The target was a bacterial ABM domain-containing protein.

Target sequence: MSVMVSLELPAKPECLSEFLDVMREALVDTRAYEGCEKVETFVEESTGSVLLVELWETAAHQQAYMKWRMETGLMDAIGGFLSGAPVTRTFSIKSDV

Starting minibinder: SKEEKKRSKRNRIKFYRRLLKRARRTKVRLKRLIIRLKRFLKEEGGKISPKDKRFYERRYRRAKRRYFNTIDHMGRLERMIKRLEEELAAM

Computed backbone of the complex, before any changes:
Amino acid sequence: MSVMVSLELPAKPECLSEFLDVMREALVDTRAYEGCEKVETFVEESTGSVLLVELWETAAHQQAYMKWRMETGLMDAIGGFLSGAPVTRTFSIKSDV
Amino acid sequence: SKEEKKRSKRNRIKFYRRLLKRARRTKVRLKRLIIRLKRFLKEEGGKISPKDKRFYERRYRRAKRRYFNTIDHMGRLERMIKRLEEELAAM
């Protein structure tokens, strides 16, 4: 079942530019990963918080991708740029609404 | 702290090097796919339905686009790694 996954990444405002540079390159792999259909990046300007909206063929595809990403050093690369823990939510897509 | 900043840069270099290694593999895979699709369309394009032909033509164009995007990505990774290495050396 197709899903939308939101990932909120609370970047420190002073680190936002560097954080986005890392994410630009990381998201190339994301868009190429099996099951990924789309990724959009949003910034809440008032806080510097970054929101990724991801579309995946199934929840299992995104879970496999995220496990791989965590095992290959993402948090080591970006953890110092964040003011808090990332928040992940998964949503069913209701195309008939 | 200065040590935290150095560690952050080293961690980013390690991460970018992992991405670069993957990008090299992706580049090879996409080049092989492009060659295979081009050959298939040349040899079988007149023998398959117009719908199927359009499907494979779209896959061919997408593979080419992804191939060149991968080359651009590799270039940015190489430049960022070099810059971070220079910054660490100056610290």
């Amino acid at each position: 079942m197709s899903v939308m996954v939101s990932l909120e990444l609370p970047a420190k405002p002073e680190c936002l530019s560097e954080f986005l540079d890392v994410m630009r390159e990381a998201l190339v792999d994301t868009r190429a990963y099996e099951g990924c259909e789309k990724v959009e990046t949003f910034v809440e300007e008032s806080t510097g918080s970054v929101l990724l909206v991801e579309l995946w063929e199934t929840a299992a595809h995104q879970q496999a991708y995220m496990k791989w990403r965590m095992e290959t050093g993402l948090m080591d690369a970006i953890g110092g740029f964040l003011s808090g823990a990332p928040v992940t939510r998964t949503f069913s897509i209701k195309s008939d609404v | 702290s200065k040590e935290e900043k150095k560690r952050s840069k080293r961690n980013r270099i390690k991460f970018y090097r992992r991405l670069l290694k993957r990008a090299r593999r992706t580049k090879v895979r996409l080049k092989r796919l492009i060659i295979r699709l081009k050959r298939f369309l040349k040899e079988e394009g007149g023998k398959i339905s117009p719908k199927d032909k359009r499907f494979y033509e779209r896959r061919y164009r997408r593979a080419k686009r992804r191939y060149f995007n991968t080359i651009d990505h590799m270039g940015r990774l190489e430049r960022m790694i070099k810059r971070l290495e220079e910054e660490l050396a100056a610290m």

All structures and binding effects described here were computed rather than observed.

The first step paired Y16I with M80R and was predicted to be very harmful to binding. In the starting design, which served as the reference, binder Tyr16 in helix 1 lay against target Val22 and Glu25, and Met80 in helix 2 also met Glu25. Neither replacement kept a stable contact. The binder shifted, losing its Arg12 salt bridge to target Glu18, and neither swap could be blamed alone.

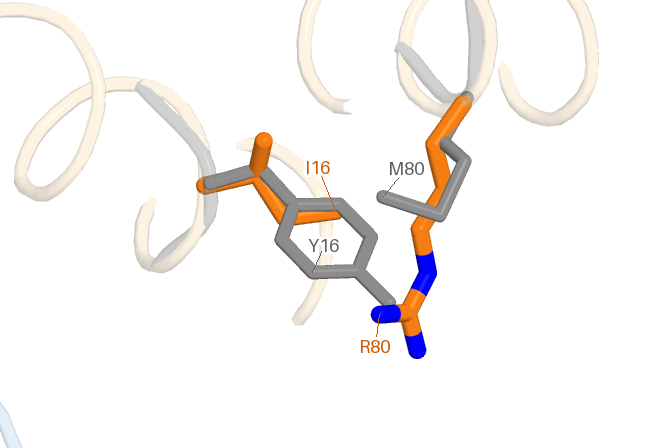
Y16I and M80R, with the old binder overlaid on the new pose, old side chains gray and new ones orange; target residues, blue in close-ups, are too distant to appear. These views use one predicted model apiece and draw its polar contacts as dashes; only those that persist from model to model count as bonds in the text.

Placed in the reference, R59Y seemed strongly unfavorable to modelled binding. Neither arginine nor tyrosine at this helix 2 position held on to the target, yet the binder docked differently. The contacts did not explain the loss.

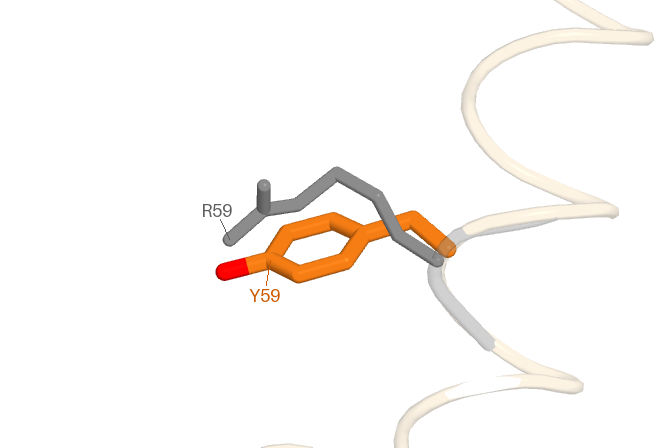
R59Y, with the old binder overlaid on the new pose and no target residue near enough to draw.

Per the model, L19F probably impaired recognition of the target severely. Binder Leu19 in helix 1 had rested on target Glu25, and phenylalanine additionally reached Ala26 and Leu74. Those were the very residues that binder Phe15 lost as the pose shifted, suggesting that the new ring displaced its neighbor.

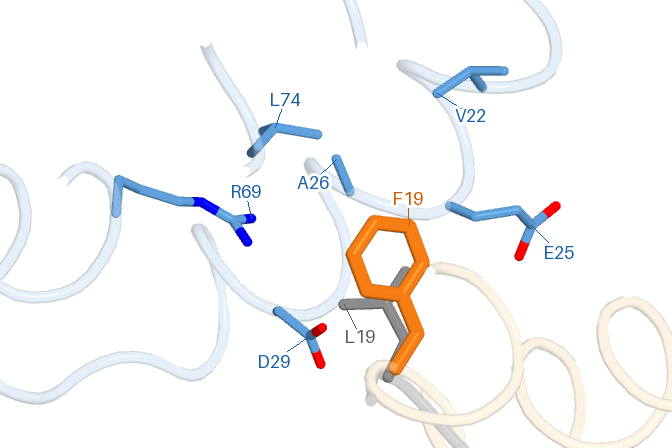
L19F beside target Val22, Glu25, Ala26, Asp29 and Leu74.

Where H73K and L77H were made together, predicted affinity fell sharply. Both helix 2 residues had touched target Glu25, with His73 hydrogen-bonding to it and also meeting Val28. Their replacements turned to target Asp29, and in the shifted pose binder Phe15 left target Val22 and Ala26. The new polar contacts apparently did not make up for the original fit.

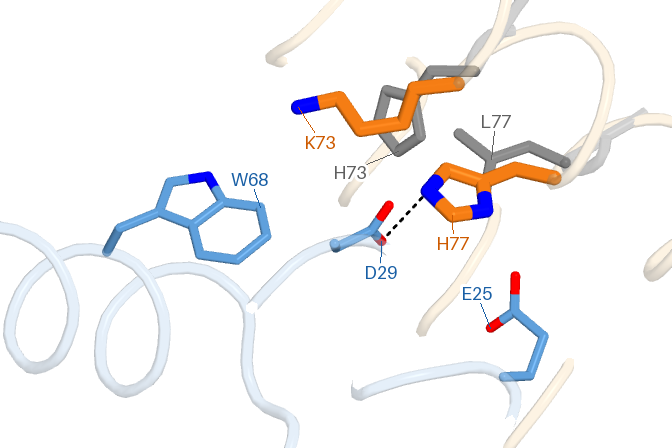
H73K and L77H near target Glu25, Asp29 and Trp68, with the old binder overlaid on the new pose.

For predicted binding, F15M with R22H was inconsequential, and the reference stayed. Binder Phe15 had covered target Val22, Ala26, Gly73, Leu74 and Ala77. Methionine kept Val22, Leu74 and Ala77 and added Phe81, so a flexible hydrophobic chain seemed to suit this nonpolar patch too. Also in helix 1, His22 gave up the arginine's salt bridge to target Asp29 but stayed against Trp68 and gained Thr72.

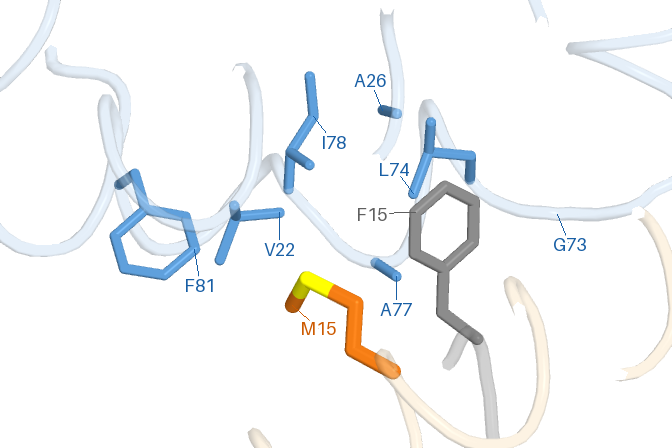
F15M among target Val22, Ala26, Gly73, Leu74, Ala77 and Phe81.

L19P appeared highly unfavorable to computed binding. Where binder Leu19 had met target Glu25, the proline variant could not be placed reliably at all. Proline lacks the backbone hydrogen that a helix needs, so it plausibly distorted helix 1.

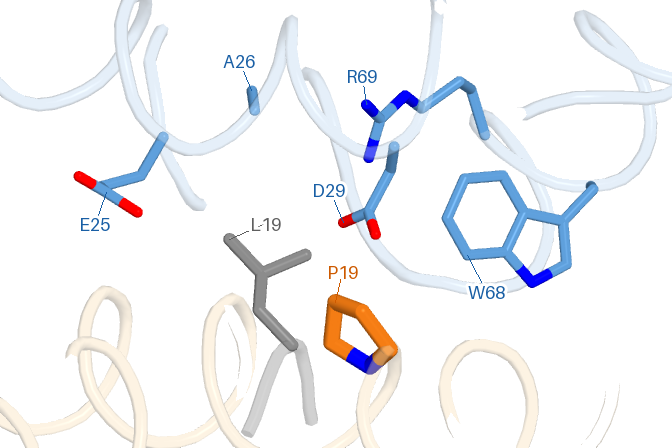
L19P near target Glu25, Ala26, Asp29, Trp68 and Arg69.

According to the model, R12Q with F15M probably left recognition intact, and the pair was not kept. Binder Arg12 in helix 1 had bridged to target Glu18 and lain against Val22 and Phe81, whereas glutamine only touched Glu18. Met15 retained target Val22 and Ala77. The salt bridge looked dispensable, although the binder sat differently, which clouded the comparison.

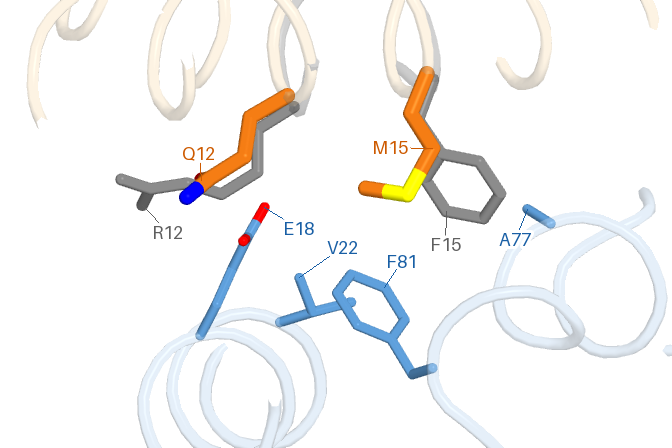
R12Q and F15M near target Glu18, Val22, Ala77 and Phe81, with the old binder overlaid on the new pose.

With R12E, expected affinity dropped steeply. No dependable binding arrangement emerged to replace the one in which binder Arg12 paired with target Glu18. Since neutral glutamine had been tolerated in the previous pair, repulsion between the glutamates was a likelier cause than the missing salt bridge.

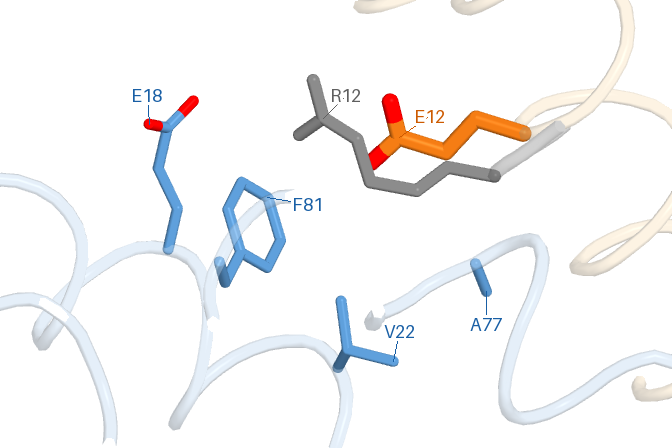
R12E overlaid on the earlier design's pose, near target Glu18, Val22, Ala77 and Phe81.

R76F with L77N was predicted to do great harm to binding. Both helix 2 residues had leaned on target Glu25, with Arg76 also forming a salt bridge, and the variant had no trustworthy pose. Removing charge pairing and nonpolar cover from that glutamate may have been responsible, but the swaps were not separated.

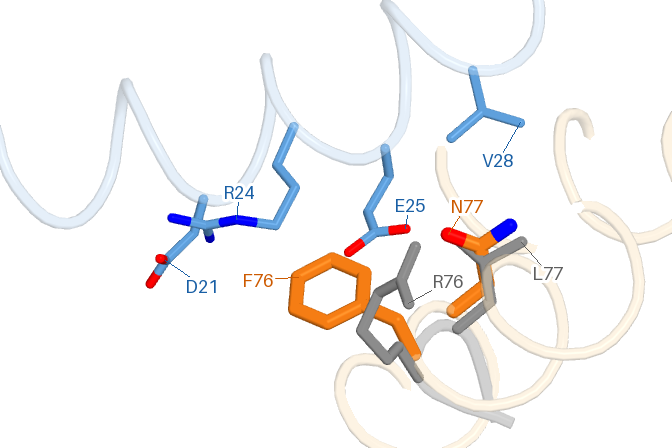
R76F and L77N overlaid on the earlier design's pose, near target Asp21, Arg24, Glu25 and Val28.

In the model, Y16F seemed favorable to binding, and it became the new reference. Binder Tyr16 had touched target Val22 and Glu25, while phenylalanine kept only Val22, which neighboring Phe15 let go. Contacts alone therefore did not account for the gain. Possibly the ring suited the valine, and the hydroxyl had been costly to bury without a hydrogen-bond partner.

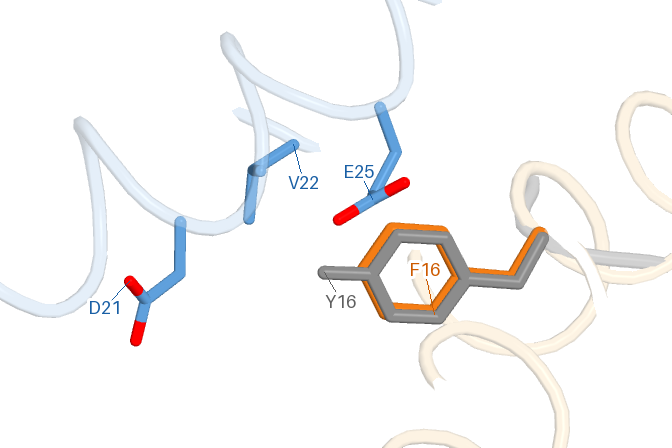
Y16F beside target Asp21, Val22 and Glu25.

Per the model, F16W with H73F probably damaged recognition badly. Binder Trp16 kept target Val22 and reached Glu25, but Phe73 lost the histidine's hydrogen bond to Glu25 and its contact with Val28, and the binder docked differently. Both pairs that replaced His73 had thus fared poorly, hinting at a role for that bond, though the bulkier tryptophan could also have contributed.

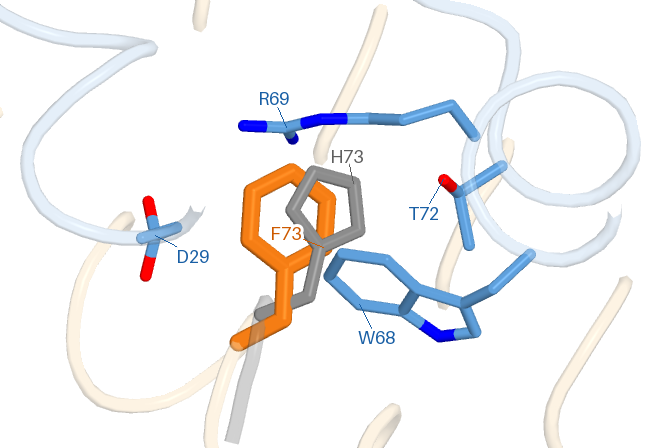
H73F near target Asp29, Trp68, Arg69 and Thr72, with the old binder overlaid on the new pose.

Where R12V and D72A were made, computed affinity was preserved, and the reference was unchanged. Binder Val12 lost the arginine's salt bridge to target Glu18 and its hydrogen bond to the Ala77 backbone, but still touched Val22 and Phe81. Binder position 72 in helix 2 had no lasting contact either way. Nonpolar contact apparently sufficed at position 12.

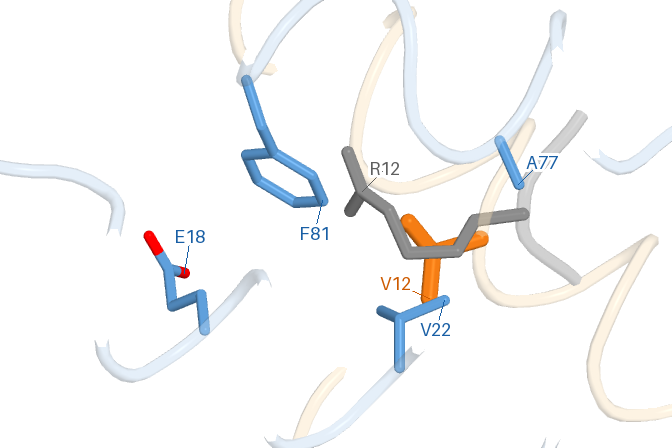
R12V beside target Glu18, Val22, Ala77 and Phe81.

For predicted binding, N69D with M80K was beneficial, and both joined Y16F in the reference. Binder Met80 had simply rested on target Glu25. Lysine formed salt bridges with Asp21 and Glu25 and hydrogen-bonded to the Asp21 backbone. Binder Asp69, also in helix 2, grazed target Val28, where asparagine had made no stable contact. Lysine looked the likelier contributor, but was never tested alone. Nor did positive charge guarantee a gain, since arginine here had not engaged the target when paired with Y16I.

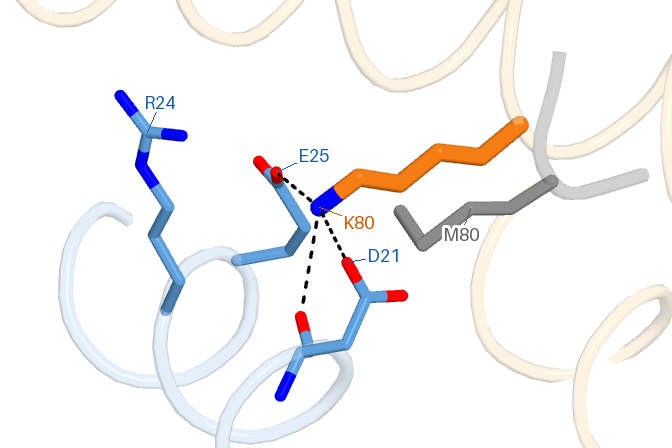
M80K beside target Asp21, Arg24 and Glu25.

Added to this reference, L19T with R62Q seemed unfavorable to modelled binding. Binder Leu19 had lain against target Glu25 and Asp29, which the shorter threonine only brushed. In helix 2, Gln62 lost the arginine's salt bridge to target Glu57. Binder Arg59 lost its own bridge to Glu57, and Arg29 its hydrogen bond to the target's Ala32 backbone. Either swap could have loosened the fit.

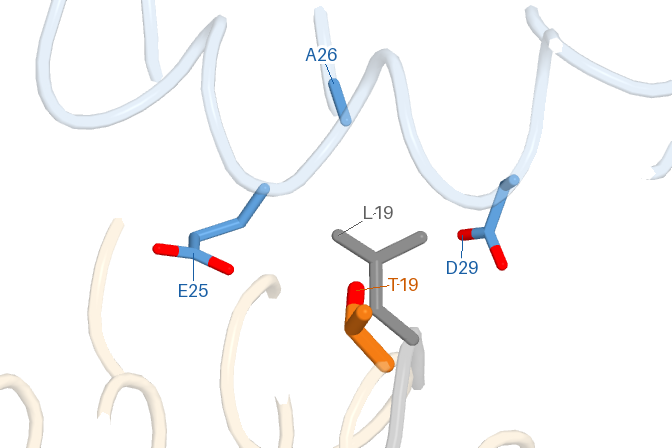
L19T beside target Glu25, Ala26 and Asp29.

R59Y, tried again in the current reference, probably impaired recognition according to the model. Binder Arg59 now formed a salt bridge with target Glu57, while tyrosine made no lasting contact. That loss may have mattered, but could not be the whole explanation, because the swap had also hurt when Arg59 had no partner.

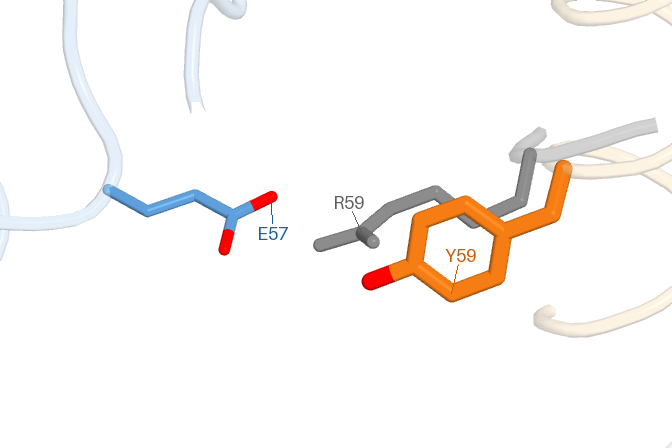
R59Y beside target Glu57.

Where R66A was made, predicted affinity fell a long way. Binder Arg66 in helix 2 had hydrogen-bonded to the backbones of target Arg31 and Glu37, and lay against Arg31 despite their like charges. Alanine reached neither, and the salt bridges from binder Arg59 and Arg62 to target Glu57 also disappeared. Arg66 seemed to anchor this whole stretch.

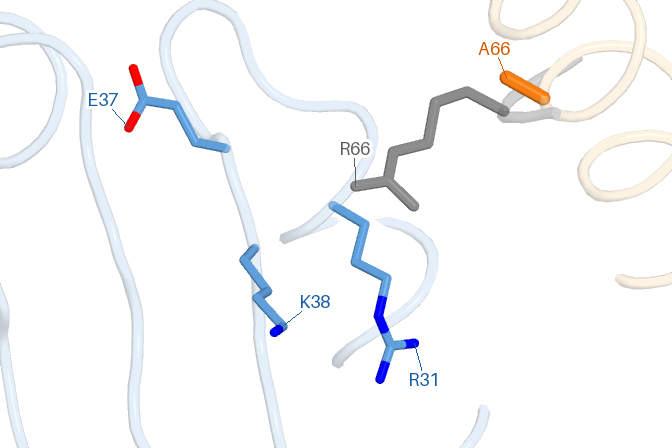
R66A near target Arg31, Glu37 and Lys38.

L30H was computed to be harmful to binding. Neither residue at this helix 1 position had a stable target contact, yet binder Leu19, Arg29 and Arg59 lost their respective contacts with target Asp29, Ala32 and Glu57. The effect looked indirect, perhaps arising from disturbed packing within the binder.

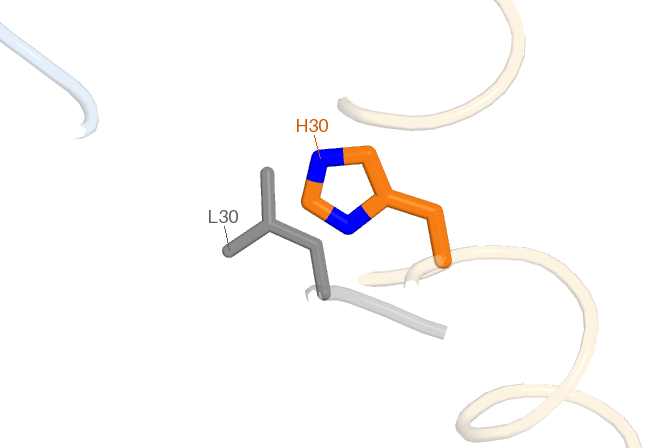
L30H, with no target residue near enough to draw.

The best design carried Y16F, N69D and M80K. It was predicted to bind far better than the start, with a confidently modelled interface.

Final sequence: SKEEKKRSKRNRIKFFRRLLKRARRTKVRLKRLIIRLKRFLKEEGGKISPKDKRFYERRYRRAKRRYFDTIDHMGRLERKIKRLEEELAAM

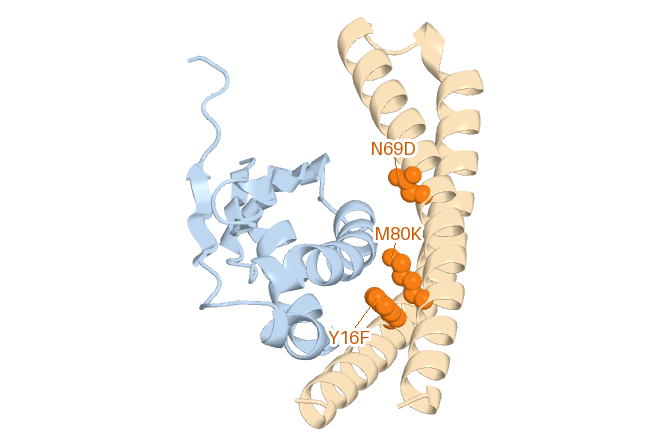
The final complex, with the target pale blue, the binder pale orange and the side chains changed from the start as orange spheres.

The predictions favored hydrophobic side chains from helix 1 on the target's patch around Val22, Ala26, Leu74 and Ala77. That meant phenylalanine at binder position 16 and phenylalanine at 15, where methionine was tolerated in paired swaps. Leucine at 19, beside target Glu25 and Asp29, outdid every alternative tried. Position 12 accepted arginine or, in pairs, glutamine or valine. Binder Asn11 and Arg18 hydrogen-bonded to the target backbone at Asp76 and Thr72, but were never varied.

In helix 2, the predictions favored surrounding target Glu25 with His73, Arg76, Leu77 and Lys80, the lysine also pairing with target Asp21, though all this evidence came from paired swaps. They also favored arginines at binder positions 59, 62 and 66, facing target Glu57 and the backbone of Arg31 and Glu37, with the strongest case for Arg66. The changes to avoid, as modelled, were a negative charge at 12, a ring or proline at 19, a stub at 66, tyrosine at 59 and histidine at 30, even though that last position lay off the interface.